# Designing a minibinder against a DUF551 protein

The target is a DUF551 domain-containing protein from Gammaproteobacteria.

Target sequence: MTTPETIQDIEIYAKNLKLADIRSWLESCFTSVETAQSGKVVHDLILDGNIPLMIVENAVGKAWTSIWFKSPHTPWSDDRECARSLQSFAGCRVRANAAPWSDGEDMDEWWQVTESGEESTVSWPNAG

Starting binder: DEEEEFDEEFIEAYKIRFVERAEFLVEVLKKRGNPGYDGLIAELKIYGNEMKESDDPEFIYMVYRKFHAAIREIKSMGSANR

Computed backbone of the complex, before any changes:
Amino acid sequence: MTTPETIQDIEIYAKNLKLADIRSWLESCFTSVETAQSGKVVHDLILDGNIPLMIVENAVGKAWTSIWFKSPHTPWSDDRECARSLQSFAGCRVRANAAPWSDGEDMDEWWQVTESGEESTVSWPNAG
Amino acid sequence: DEEEEFDEEFIEAYKIRFVERAEFLVEVLKKRGNPGYDGLIAELKIYGNEMKESDDPEFIYMVYRKFHAAIREIKSMGSANR
């Protein structure tokens, strides 16, 4: 049983991670990784022929790269599981939307896994 | 000590990320065909257009906060309805 069909997308933010390392991680998770279009900071990829992915370097200052899977057909059940996968692969700090979604809490609160694998919530007012 | 700078490159990346996400979520909600989403669709279109049309960092930040709240609600509906 993979991800629920109601999940529409997954989005995570990686700190100080180069495009080549992101591509290596994607190749470990998907059968094919193809570049559809690549500009200076925005990169559109297609995974397994049918999963659109958008990578934006410098998404929150110069340190953070956003990685956005525009599909429910990923191997992760939510943003945090995706973040854990990348952290395990690359040893980088990764942020995702805080849970639970239904609380109506501080919208600046984000979930984070650190370079060492420690998980917590943090205040990140400029992120999206 | 993260350094948050509102230079031209940062503003442009910020706009691309949020405008593309607004457009994506509008199409997702339209495909669901539920008229209960019409309000969220309208909000996302407004926020996306406001984000496109401004170079004022304070205005962009204000729009981002409204946009982020809308996105969290949409993702909550996708996760919570199970």

All structures and binding effects here are computed predictions, not measurements.

## Helices 1 and 3 across the target face

We begin with R17Q+F24Y+V28S+H68Y. On helix 1 of the binder, R17 hydrogen-bonds to target Y13 and A59, F24 packs against target D9, W68 and K70, and V28 touches target Q8. On helix 3, H68 meets target M107 and W110. In this model, the variant appears worse at binding than the parent sequence, the best design so far. It has no reliable placement on the target, so we cannot single out a cause.

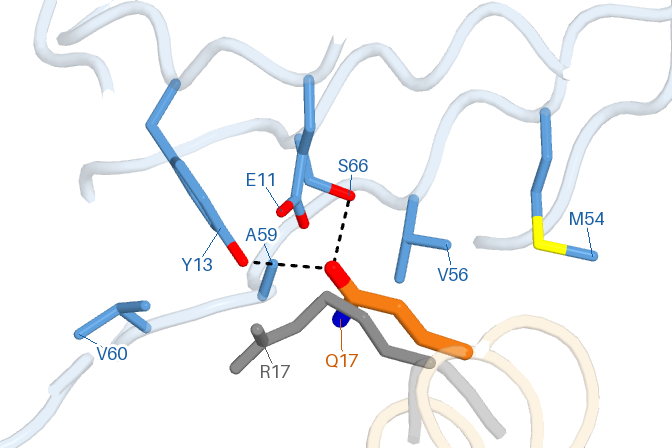
R17Q near target Y13, V56 and A59, with the old side chain gray, the new one orange and target residues blue. Each close-up shows one of several predicted models, with close polar atoms joined by dashes; some don't hold up in repeat predictions, and the text doesn't count them.

Next comes Y14Q+R17I+Y64S+H68M. Besides the R17 and H68 contacts, this involves hydrogen bonds from binder Y14 and Y64 to the backbone of target N126 and A127, respectively. Predicted binding is probably indistinguishable from the parent's, so the parent stays. Binder Q14 bonds to target A59, I17 packs on target V56 and A59, M68 touches target G128, and S64 makes no lasting contact. Binder R21 picks up the bond to target Y13, so new contacts may offset those lost.

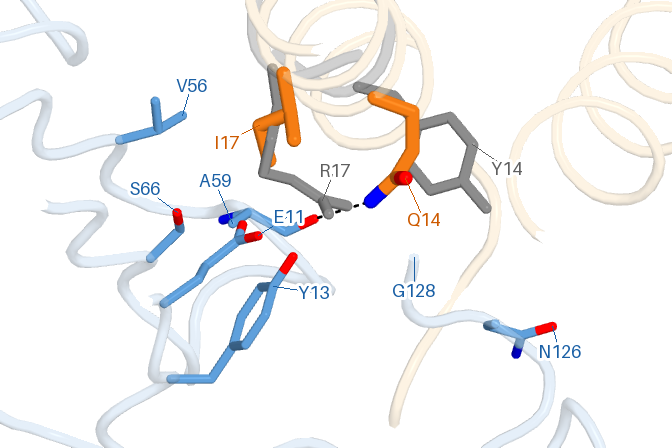
R17I and Y14Q near target Y13, V56, A59 and N126.

In E2L+E9S+E20Y+S76L, binder E2, E9 and E20 start out paired with target R95, K40 and K70, respectively, while S76 has no regular partner. The likely effect is that binding gets neither stronger nor weaker. Binder Y20 keeps the old packing on target M54, and the other new residues only graze the target. The three salt bridges seem dispensable in this combination.

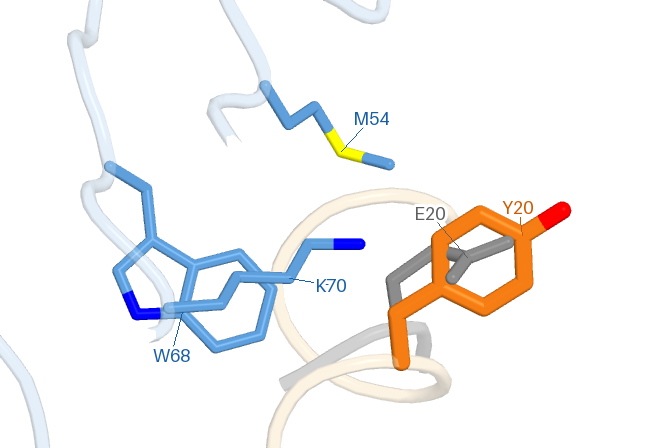
E20Y near target M54, W68 and K70.

## The binder's C-terminal tail

R82D reverses the charge of the binder's terminal residue, which brushes target T6. The binder is predicted to bind as before. D82 finds no stable partner, and there was probably little to lose.

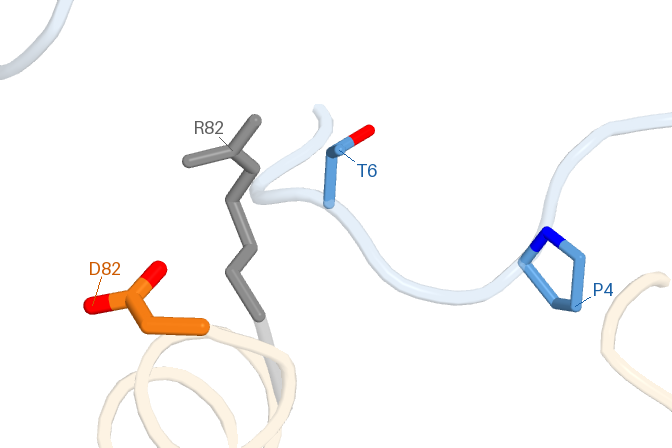
R82D near target P4 and T6.

R82H puts a mostly neutral ring in place of the same lightly touching arginine. The computed effect on binding is neutral. H82 also makes no persistent contact, suggesting that the tail contributes little in this parent.

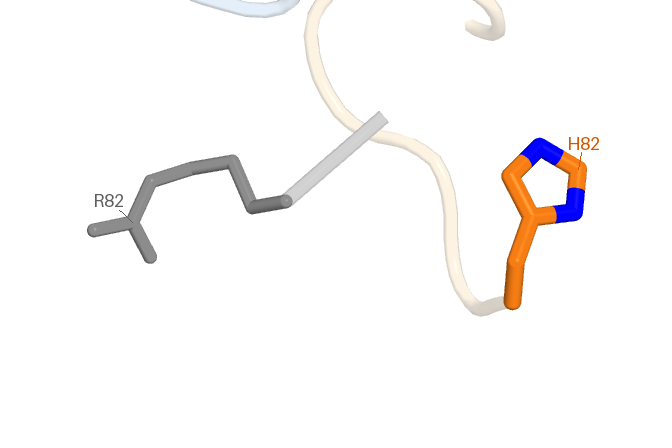
R82H, with the old binder laid onto the new pose and no target residue close enough to draw.

## Around target D9, W68 and K70

E20K+Y64F+K75D+R82L reverses two binder charges: E20 pairs with target K70, and K75 on helix 3 with target D9 and D79. It also removes the hydroxyl of binder Y64, near target A127, and the arginine beside target T6. In this model, the variant binds less well and is dropped. No dependable complex emerges. Both reversals could bring like charges together, though neither is tested alone.

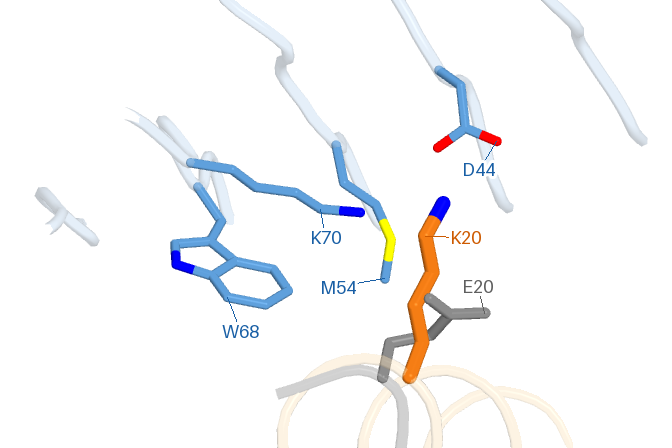
E20K near target M54, W68 and K70, with the variant laid onto the parent's pose.

Now consider E2D+F10L+R21Y+K75E. Binder E2 contacts target W64 and R95, F10 grazes target N58, R21 pairs with target E11 and lies against target W68, and K75 pairs with target D9 and D79. Predicted binding is probably looser than the parent's, and the binder's position is uncertain. Removing two positive charges from an acidic patch, and adding a negative one, is a plausible cause.

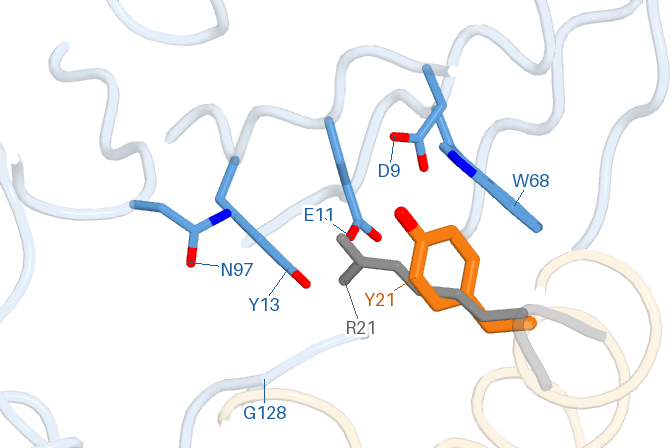
R21Y near target D9, E11 and W68, with the variant laid onto the parent's pose.

F24R changes only the binder ring that rests on target D9, W68 and K70. The likely effect is weaker binding, and the prediction gives no convincing pose. Arginine might have paired with target D9, but it probably cannot replace a flat, nonpolar face against the tryptophan.

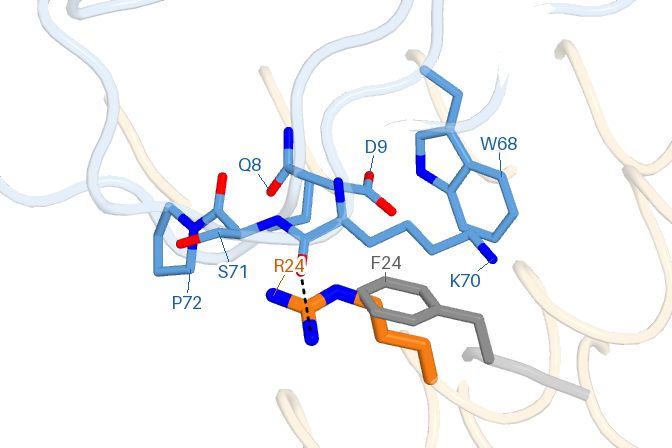
F24R near target D9, W68 and K70.

## The edges of the interface

S76T adds a methyl group to a helix 3 serine with no consistent target contact. The binder is expected to bind as before. T76 likewise stays unengaged, which may explain the result. A new hydrogen bond from binder Y64 to target G128 brings no evident benefit.

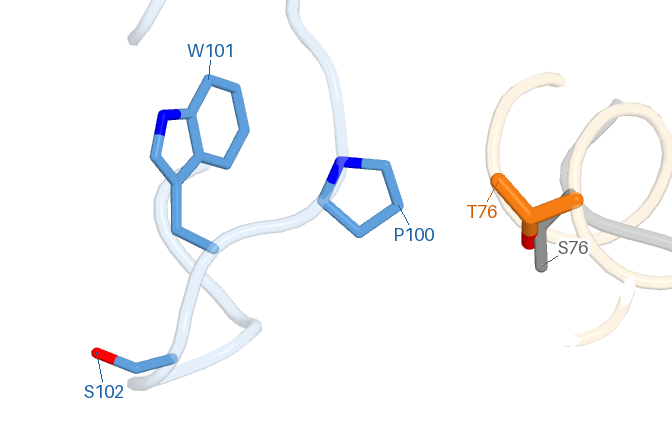
S76T near target P100, W101 and S102.

F10I alters a loop residue just before helix 1 that skims target N58. The predicted effect is neutral, so the starting design remains the parent. Binder I10 packs on target N58 and binder Y14 gains contact with target A59, but this peripheral packing seems to add little.

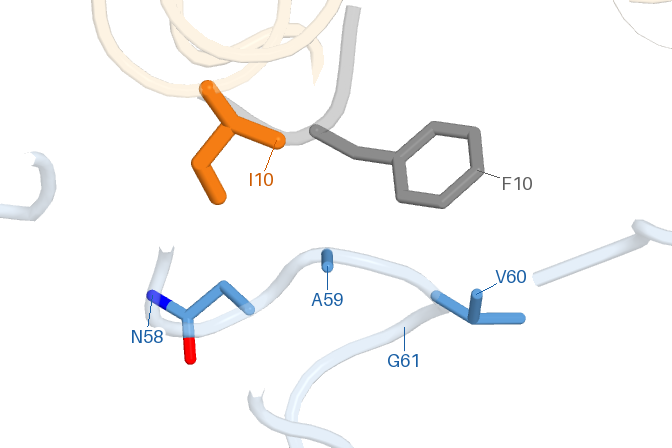
F10I near target N58, A59, V60 and G61.

## Helix 3 and the target's M107 loop

H68K replaces the binder histidine that bonds to the backbone of target M107 and packs on target M107 and W110. In this model, the mutation leaves the binder better at binding, and the variant becomes the parent sequence. K68 still packs on target M107 and adds a salt bridge to target D108. Lysine's long carbon chain and charged tip probably suit this pairing of a nonpolar residue with an acidic one. The distant bridge from binder E9 to target K40 disappears.

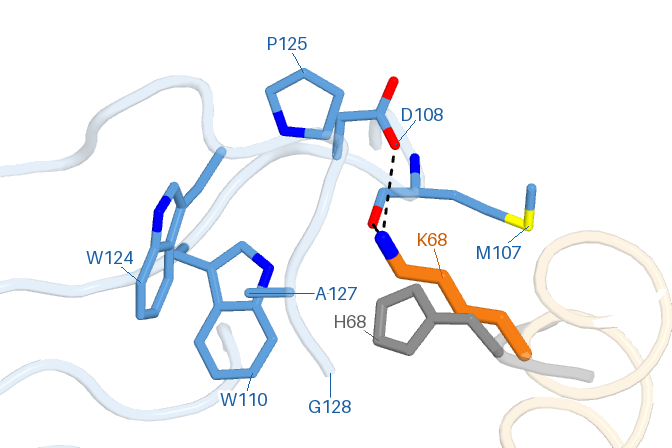
H68K near target M107, D108 and W110.

R65H acts one helical turn away, where binder R65 also pairs with target D108. Predicted binding is probably looser than the new parent's, so R65 stays. H65 holds no target contact, and binder K75 loses its bridge to target D9. Histidine likely lacks the reach and charge needed here.

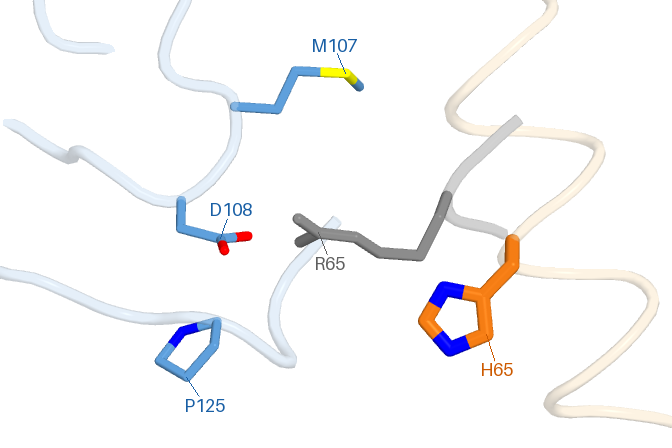
R65H near target M107, D108 and P125.

## Helix 1 and the target's N-terminal region

R32L changes a helix 1 arginine that bonds to the backbone of target E5 and packs on target E5 and I7. The likely effect on binding is no change, and the mutation is not kept. L32 retains only the contact with target I7, where nonpolar packing may compensate for the lost hydrogen bond.

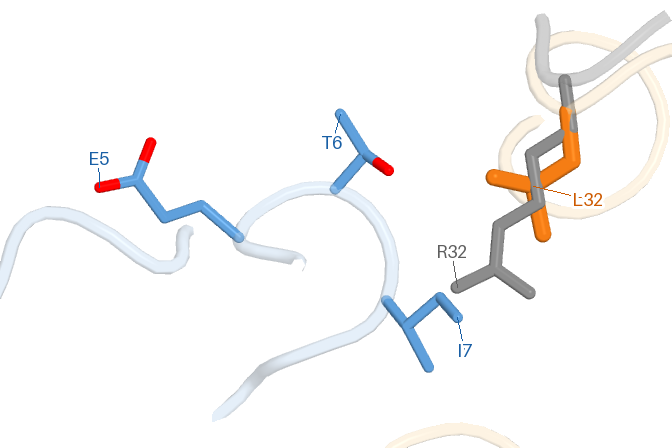
R32L near target E5, T6 and I7.

F24M returns to the binder ring against target D9, W68 and K70. The binder is now predicted to bind far less readily, with no trustworthy pose. Methionine is hydrophobic but flexible and not aromatic. Taken with F24R, this suggests that the site depends on the ring's shape as well as its nonpolar character.

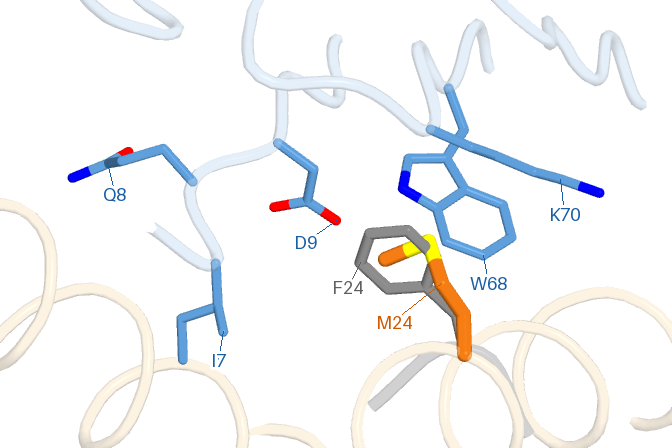
F24M near target I7, D9, W68 and K70.

In E2T+F6M+R21Q+R72V, binder E2 and R72 only graze the target, near its K62 and M107 respectively, and F6 has no regular contact. Binder R21, however, bridges target D9 and E11, packs on target W68 and bonds to target G128. The computed effect is a reduction in binding, and the complex is poorly defined. Losing R21 is the natural suspect, although the other mutations may contribute.

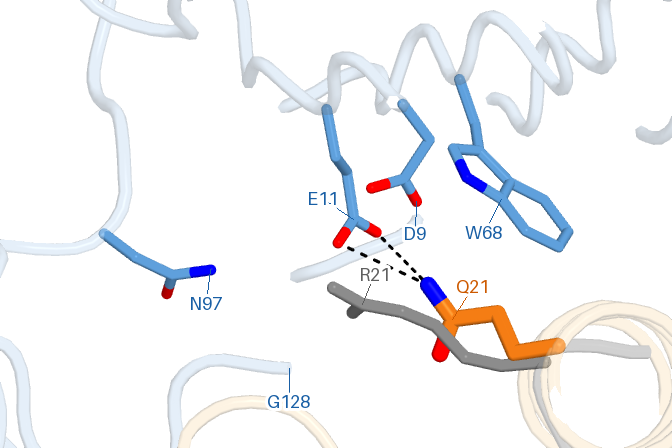
R21Q near target D9, E11, W68 and G128.

## Helix 3 between target I7 and W101

K75Y replaces the binder lysine that pairs with target D9. In this model, the binder appears far better at binding, and the variant becomes the parent. Y75 hydrogen-bonds to target D9 and packs on target I7, D9 and W101. Tyrosine likely succeeds by keeping a polar link to the aspartate while covering nonpolar surface that lysine left unused. Binder R82 also gains salt bridges to target D9 and D79.

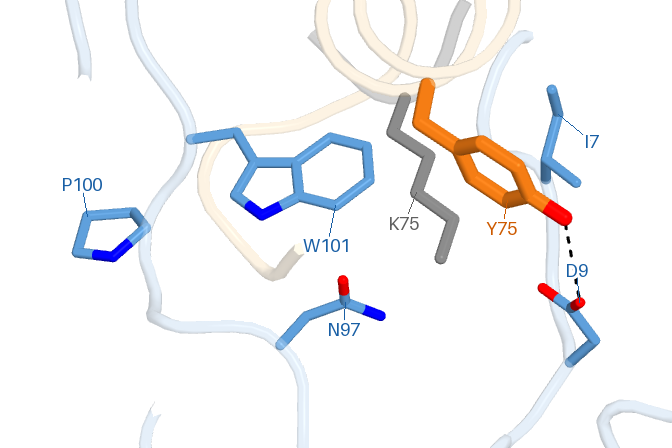
K75Y near target I7, D9 and W101.

Next is R32Q+A69Y+R72F+G78Q. In this parent, binder R32 bonds to target E5 and T6, and A69 grazes target M107. Binder R72 packs on target W101 and M107 and pairs with target E105, while G78 skims target E5 and T6. Predicted binding is probably tighter, and all four mutations are kept. Binder Y69 packs on target M107, and F72 on target W101, E105 and M107. Binder Q32 and Q78 bond to the backbone of target E5 and I7, respectively. The added packing may outweigh the salt bridges lost at binder positions 32, 72 and 82, but no single mutation can be credited.

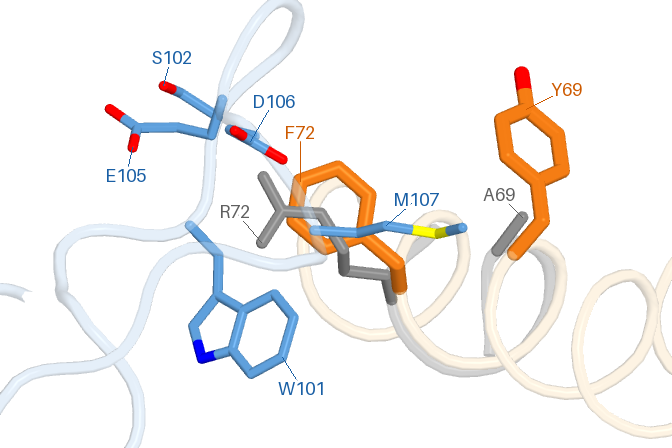
R72F and A69Y near target W101, E105 and M107.

## What this target wants from a binder

The best design carries R32Q+H68K+A69Y+R72F+K75Y+G78Q and is predicted to bind far better than the start, with a confidently modelled interface.

Its sequence is: DEEEEFDEEFIEAYKIRFVERAEFLVEVLKKQGNPGYDGLIAELKIYGNEMKESDDPEFIYMVYRKFKYAIFEIYSMQSANR

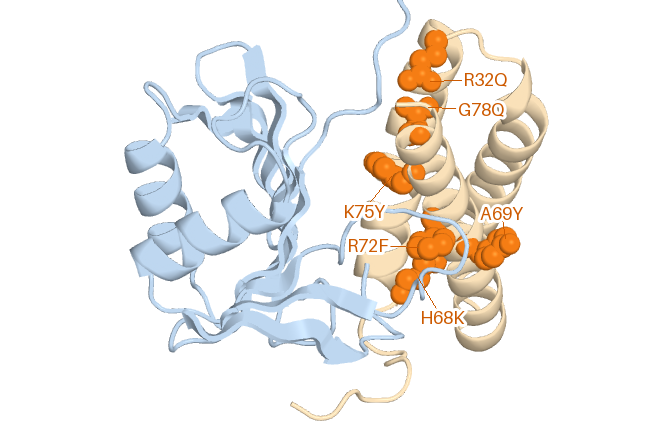
The whole final complex, with the target pale blue, the binder pale orange and side chains that differ from the start as orange spheres.

The predictions favor aromatic binder residues at two sites: phenylalanine at 24, against target W68, and tyrosine at 75, which covers target I7 and W101 while bonding to target D9. They also favor long, positive side chains at binder positions 65 and 68, facing target D108. Single mutations support all four choices.

Less directly, they favor binder R21 against target D9 and E11, and rings at binder positions 69 and 72 over target M107, accompanied by glutamines at 32 and 78. Binder positions 10, 76 and 82 tolerate the substitutions tried.

The predictions argue against giving up the ring at 24 or the arginine at 65. Acidic residues at 75 and replacements for R21 also look unwise, though that evidence comes only from combined mutations.